Client: The target is dynein light chain roadblock from Percomorphaceae: MAEVEETLKRIQAQKGVQGLIIVNSDGIPIRSTLDNTSTVHYAGLIHQLVMKARSTIRDIDPLNDLTFLRLRSKKNEIMIAPDKDYFMIVIQNPSD

The starting nanobody, numbered sequentially along its chain, is: QVQLVESGGGLVQAGGSLRLSCAASGRTFSIKAMGWFRQAPGKEREIVGAIIRMFDLPYYADSVRGRVTISRDYAQNTVYLQMNSLKPEDTAVYYCAALGRFSIEALLNPEEYDYWGQGTQVTVSS

Computed backbone of the complex, before any changes:
């Protein structure tokens, strides 16, 4: 428990990472380095986006599946790696 | 379905450097994280560091923090452990391992890793 939280904080300390969130398949956050309000906000919006991206990939090729989604915006980059039971969401500074 | 092969171990003087390699083959697409572990005689296997593959995010254990770097080549089929300022207490068999799922809880726990290499010996003399 404390070891997991420390591990998350140490990963967040790397390379301009702003936040890390792990979300289950229903969109419920399980772990986060962000405050609760931000965590729920990101998790809900990203869950909807991932579902749409996954369906898009499947519609293009039914034998395919989404493995990674990267959103680059003016202020940050949001990277999402879906897995069977979870998404991992990383918010970081724009890549330099 | 994933095979891991370590290389680069050997004998090195204290204060020296060594670079270990871990080549992955097979269904490497399923790999979510790669870990480096070590086991000294009479001790339990312990994490040295890990990298969360898709995010290129490394983790380093306190005992080696500031002295090691994990990197990948292009194509992401090989992971390196660069070790600097080596100490006699770094003497161990070093193992590469791969984790097929996201789990921060599993990242540090050798029992959770799905695939393992055979290990490579690192010996640091004084």
């Amino acid at each position: 428990m404390a070891e997991v939280e420390e591990t998350l904080k140490r990963i967040q300390a790397q390379k301009g990472v702003q936040g890390l969130i792990i979300v289950n398949s229903d969109g419920i956050p399980i772990r986060s380095t962000l405050d609760n309000t931000s965590t729920v906000h990101y998790a809900g919006l990203i869950h909807q986006l991932v579902m749409k991206a996954r369906s898009t990939i499947r519609d293009i090729d039914p034998l395919n599946d989404l493995t990674f989604l990267r959103l680059r915006s003016k202020k940050n980059e949001i990277m999402i790696a879906p897995d069977k039971d979870y998404f991992m969401i990383v918010i970081q500074n724009p890549s330099d | 379905q994933v095979q891991l092969v370590e290389s680069g171990g050997g004998l090195v003087q204290a204060g020296g450097s060594l670079r270990l390699s871990c080549a992955a083959s097979g269904r490497t697409f399923s790999i979510k994280a790669m870990g480096w572990f070590r086991q000294a005689p009479g001790k339990e296997r312990e994490i040295v560091g890990a990298i969360i593959r898709m995010f290129d995010l490394p983790y380093y254990a306190d005992s080696v923090r500031g002295r090691v770097t994990i990197s990948r080549d292009y194509a992401q089929n090989t992971v390196y452990l660069q070790m600097n300022s080596l100490k006699p207490e770094d003497t161990a068999v070093y193992y590469c391992a791969a984790l097929g799922r996201f789990s921060i809880e599993a990242l540090l726990n050798p029992e959770e890793y799905d695939y393992w290499g055979q290990g490579t010996q690192v010996t640091v003399s004084s």

Consultant: Every structure and binding effect here is a computed prediction, not an experimental finding.

Client: What do K32Y and E105Y do together?

Consultant: Their predicted effect is negative. In the parent, here the starting nanobody, K32 in CDR1 only grazes target P82 and D83, while E105 in CDR3 touches target V4 and forms a salt bridge with R31. Tyrosine removes both charges, but the design has no reliable pose to show which change matters.

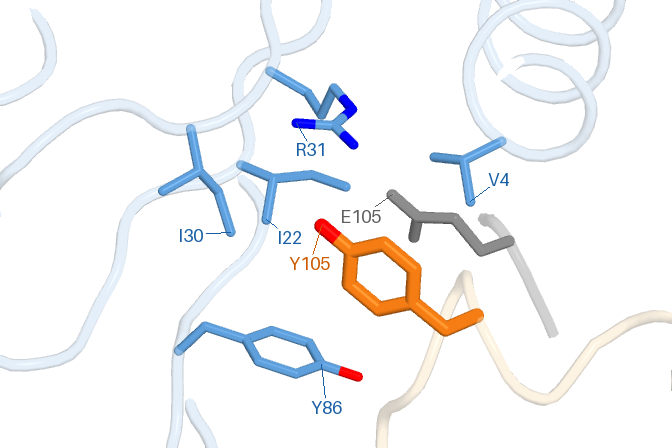
E105Y near target V4 and R31, with the old side chain gray, the new one orange and target residues blue. The close-ups each come from a single predicted structure, whose polar contacts are dashed; the description keeps to bonds found in a majority of the models.

Client: What about L57I with L107M?

Consultant: The predicted effect is negative. Binder L57 in CDR2 rests against target I11 and V90, whereas L107 in CDR3 hardly reaches T7 and I11. Isoleucine branches closer to the backbone than leucine and may fit less well, though without a dependable pose that remains a guess.

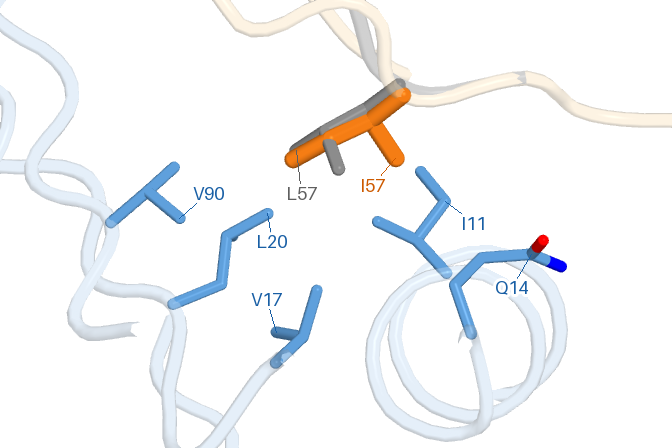
L57I beside target I11, V17 and V90.

Client: And M54Q alone?

Consultant: It is neutral in the predictions. Methionine at this CDR2 position lies against target F68 and A81. Glutamine keeps F68 and hydrogen-bonds to the T67 backbone, but the A81 contact goes, as does that of binder I52 with target M88. The polar gain may simply offset the lost packing. The parent stays.

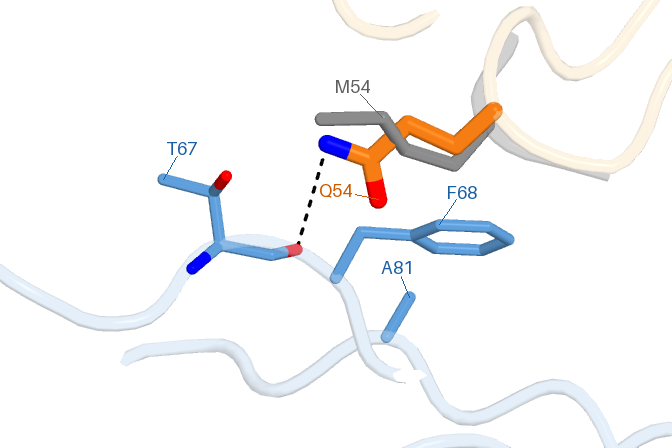
M54Q with target T67, F68 and A81.

Client: How does L108I fare?

Consultant: The predicted effect is negligible, so it is not kept. This CDR3 side chain moves from target T7 to E3, one turn along the same helix, apparently an even exchange.

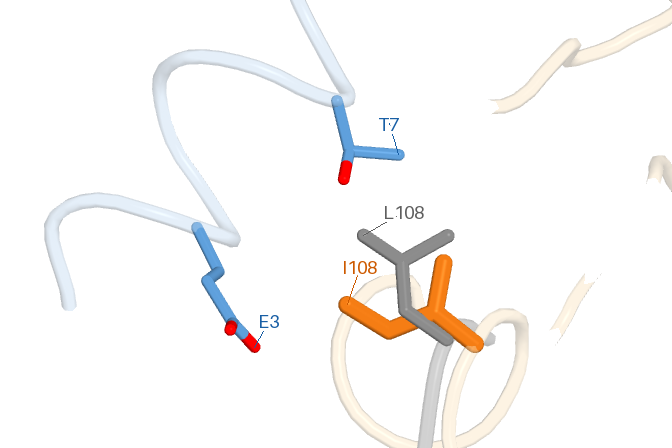
L108I next to target E3 and T7.

Client: What happens with M54P and E105R?

Consultant: The pair has a negative predicted effect. Proline constrains CDR2 where methionine meets target F68 and A81, and arginine puts a positive charge where glutamate pairs with target R31. Either could hurt, and the pose is too uncertain to decide.

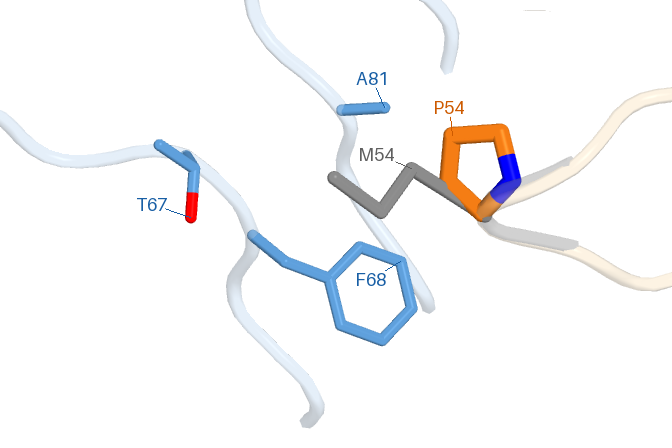
M54P near target T67, F68 and A81.

Client: And L57D combined with L108P?

Consultant: The predicted effect is strongly negative. Aspartate brings a charge to the hydrophobic spot beside target I11 and V90, where shedding water would be costly. Proline replaces the leucine touching target T7 and may distort CDR3. Both explanations are inferences, since no trustworthy pose emerges.

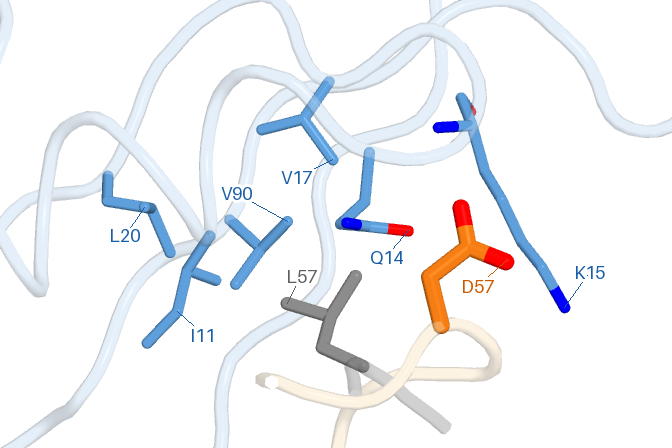
L57D laid onto the earlier design's pose, near target I11, V17 and V90.

Client: What do I104W and E105W give?

Consultant: A large negative effect is predicted. In the parent's CDR3, I104 nestles among target V4, T7, L8 and I22, with E105 beside V4 and R31. Two tryptophans may be too bulky for that space, although the model cannot place this design with confidence.

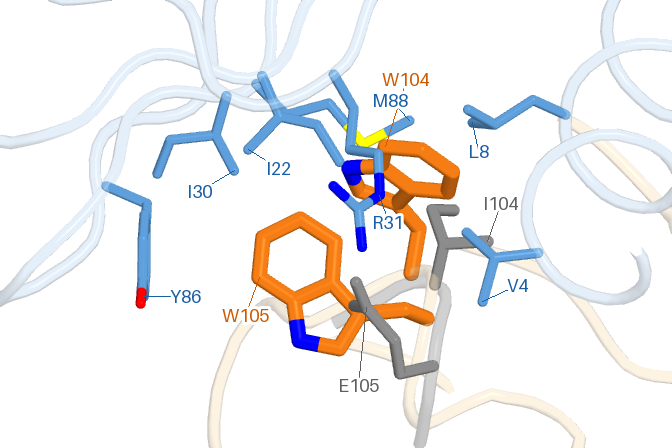
I104W and E105W laid onto the earlier design's pose, near target V4, L8, I22 and R31.

Client: How about P58A with L108R?

Consultant: The predicted effect is neutral, and the parent stands. In CDR2, proline's contact with target Q14 becomes a backbone hydrogen bond. Arginine goes beyond leucine's simple contact with target T7, hydrogen-bonding to it and forming a salt bridge with E3. Meanwhile binder E105 loses its bridge to target R31, so the gains and losses may cancel.

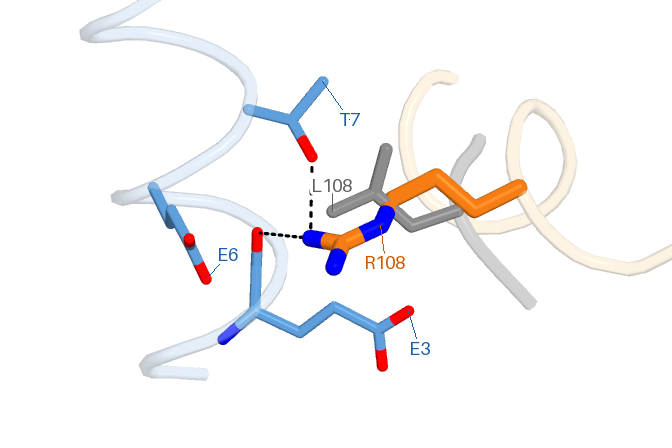
L108R with target E3, E6 and T7.

Client: What if M54Q is paired with F102L?

Consultant: The predicted effect is positive, and this design becomes the parent. Q54 again bonds to the target's T67 backbone. In CDR3, leucine gives up phenylalanine's contact with target A81, keeps D83 and M88, and adds a backbone hydrogen bond to Y86 alongside the one to D83. Binder I104 also reaches target M88. Since M54Q alone is neutral, F102L probably drives the gain, perhaps by letting the loop settle closer.

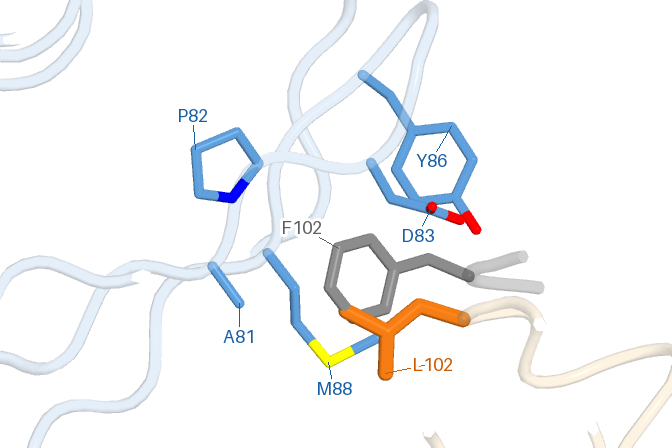
F102L among target A81, D83, Y86 and M88.

Client: Next, Q54W and Y59L?

Consultant: Together they make no real predicted difference and are left behind. Tryptophan keeps target F68 but loses the bond to T67. Leucine holds tyrosine's contacts with target R10 and I11 but not T7. A new backbone hydrogen bond from binder P58 to target Q14 may compensate.

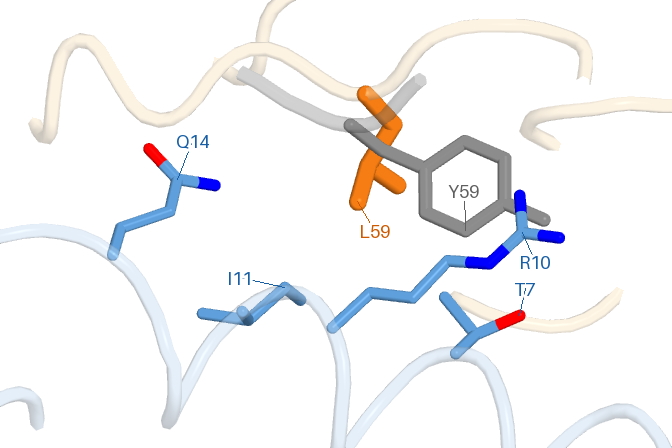
Y59L beside target T7, R10, I11 and Q14.

Client: What does I52L do?

Consultant: Its predicted effect is positive, so it joins the parent. Isoleucine in this CDR2 position only brushes target I11, whereas leucine lies against M88. The two are equal in size and similarly hydrophobic, which suggests that shape matters: branching farther from the backbone seems to bring the methyl groups within reach of the methionine.

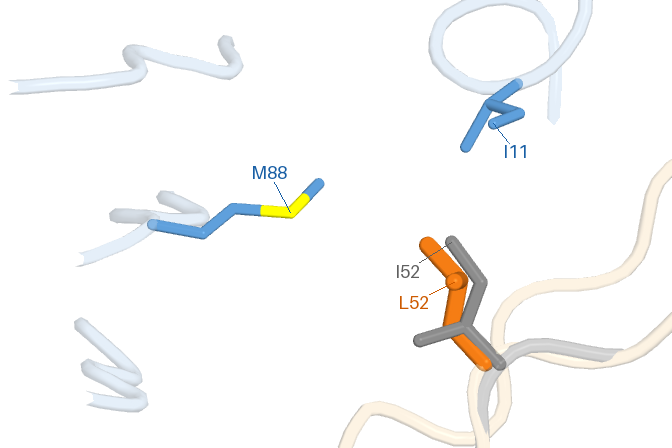
I52L with target I11 and M88.

Client: And S103L?

Consultant: The predicted effect is essentially nil. Neither serine nor leucine at this CDR3 position makes a lasting contact with the target, so the parent is unchanged.

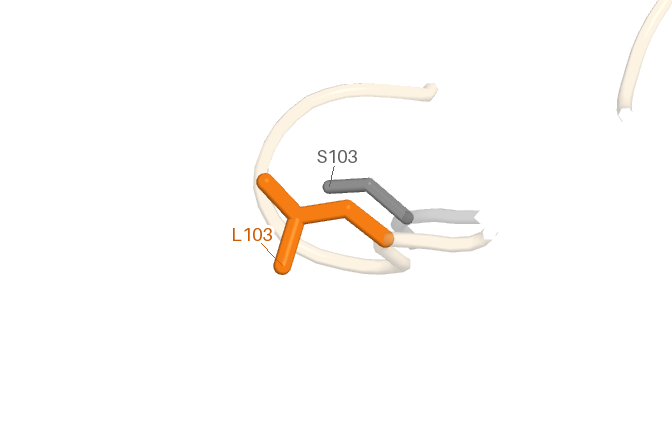
S103L, with no target residue close enough to be drawn.

Client: What comes of F55L plus P58N?

Consultant: Here the predicted effect is strongly negative. Binder F55 in CDR2 spans target F68, M79, A81, M88 and V90. Leucine keeps all but F68, and neighboring Q54 loses its bond to target T67. Asparagine swaps proline's contact with target Q14 for a backbone hydrogen bond. Alanine does the same in an earlier, neutral design, so suspicion falls on the missing aromatic ring.

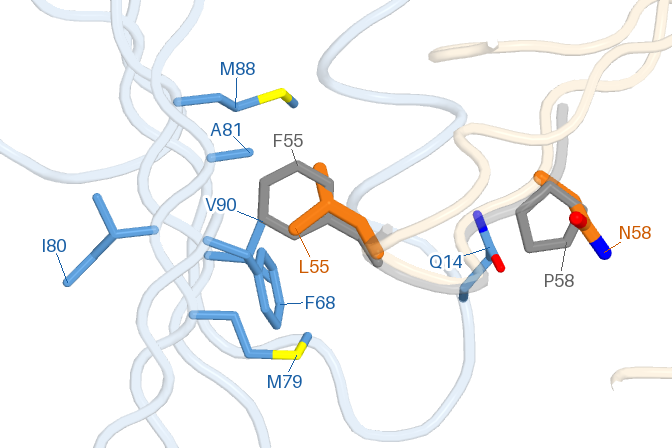
F55L and P58N with target Q14, F68, M79, A81, M88 and V90.

Client: What about A33I together with S103L?

Consultant: This combination has a positive predicted effect and is the new parent. Position 33 in CDR1 has no steady target contact before or after. Yet L103 now lies against target Y86 and forms a backbone hydrogen bond to it. Binder R101 gains a salt bridge with target D83 and L57 reaches V17, while I104 leaves V4. As S103L alone is neutral, I33 may help indirectly by repositioning CDR3, though it is never tested by itself.

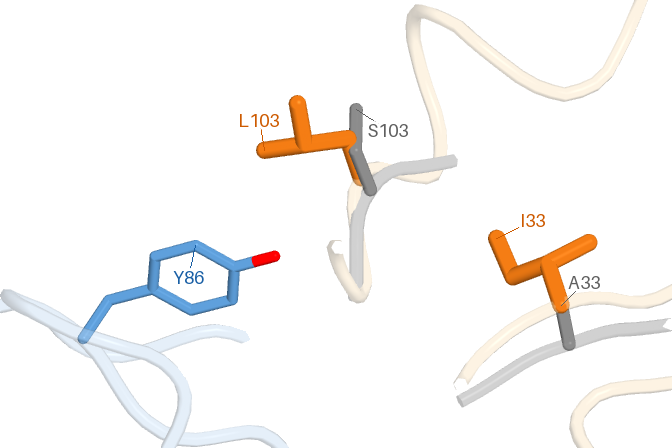
S103L and A33I, with target Y86.

Client: And L57I with L102Q?

Consultant: The effect is predicted to be strongly negative. I57 keeps target V17 and V90 but trades I11 for Q14. Q102 puts a polar amide beside hydrophobic target M88 and loses the backbone bond to Y86. Binder L103 also lets go of Y86, and L52 of M88. The hydrophobic cluster appears to loosen, but neither mutation can be singled out.

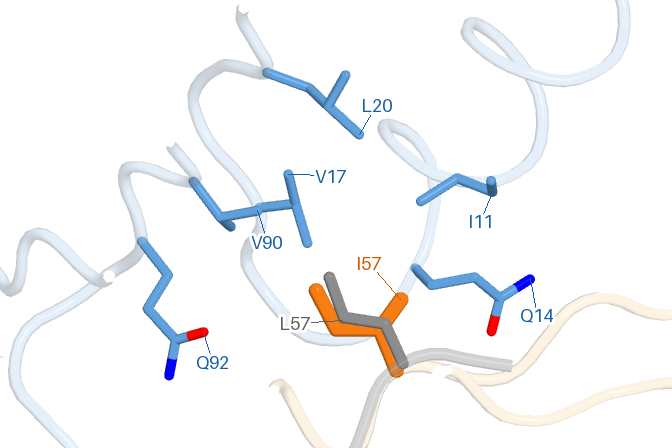
L57I near target I11, Q14, V17 and V90.

Client: How do F55L and L102F fare?

Consultant: Their predicted effect is negative, by a wide margin. L55 again loses target F68, and Q54 its bond to T67. Restoring phenylalanine at 102 regains target A81 but gives up M88 and the bond to Y86. That undoes an apparently helpful mutation, so both changes may contribute.

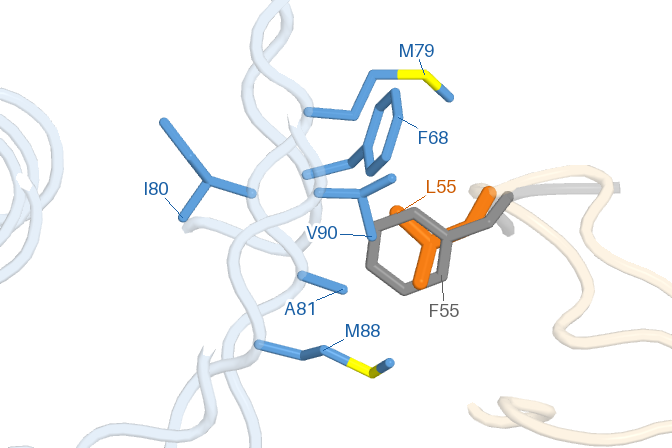
F55L among target F68, M79, A81, M88 and V90.

Client: What about L52I and Q54T?

Consultant: The prediction is a negative effect. Isoleucine keeps target I11 but loses M88, reversing the earlier gain. The shorter threonine still touches target F68 but makes no bond to T67. Position 54 lacks that bond in a neutral design too, so L52I is the likelier cause.

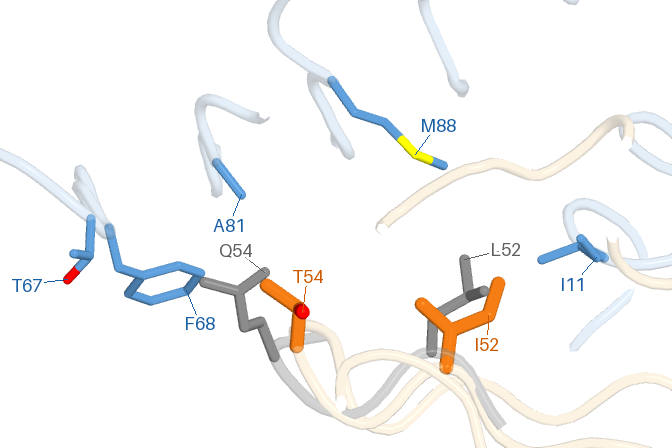
Q54T and L52I with target I11, T67, F68 and M88.

Client: And L52W with E105R?

Consultant: The predicted effect is negative. Tryptophan touches target I11 and M88 just as leucine does, and position 105 only skims target V4 with either charge. Binder L57 loses target V17, and I104 shifts from M88 to V4. The larger ring may displace its neighbors, but the contacts give no clear explanation.

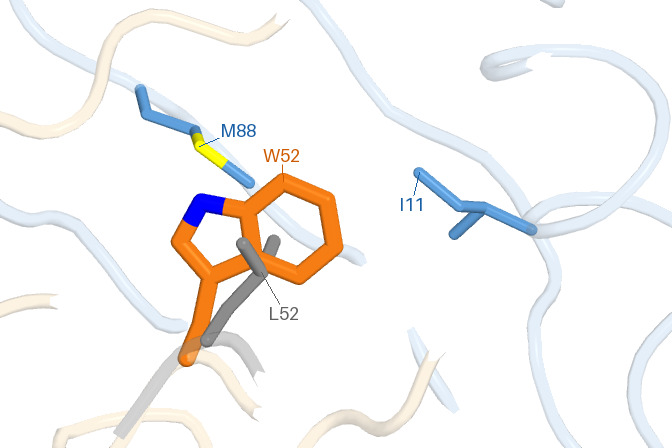
L52W beside target I11 and M88.

Client: Which design is best overall?

Consultant: The one carrying A33I, I52L, M54Q, F102L and S103L. Its predicted effect relative to the start is strongly positive, and its modelled interface is confident.

Its sequence is: QVQLVESGGGLVQAGGSLRLSCAASGRTFSIKIMGWFRQAPGKEREIVGAILRQFDLPYYADSVRGRVTISRDYAQNTVYLQMNSLKPEDTAVYYCAALGRLLIEALLNPEEYDYWGQGTQVTVSS

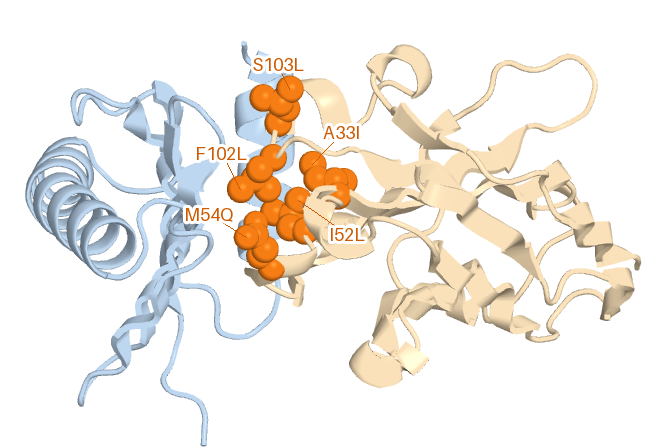
The final complex, with the target pale blue, the binder pale orange and side chains that differ from the start as orange spheres.

Client: So what does this target want from a binder?

Consultant: The predictions favor well-fitted hydrophobic side chains across the target's strands and adjoining helix. That means aromatic F55 reaching from target F68 to V90, leucines at 52 and 102 against M88, L57 by I11, V17 and V90, and I104 among L8, I22 and M88. Leucine at 103, against target Y86, is favored in company with I33.

Around that core, the best model has backbone hydrogen bonds from CDR3 to target D83 and Y86, and salt bridges from binder K32 and R101 to D83 and from D62 to R10. Binder positions 54, 58, 59 and 108 accept some substitutions, and extra polar contacts at 54 or 108 bring no evident predicted gain.

The predictions argue against isoleucine at 52 and, on evidence from paired mutations only, against shrinking F55, putting isoleucine or aspartate at 57, glutamine or phenylalanine at 102, proline at 54 or 108, or tryptophan at 52 or 104. Every design replacing E105 also fares worse, though always alongside another mutation.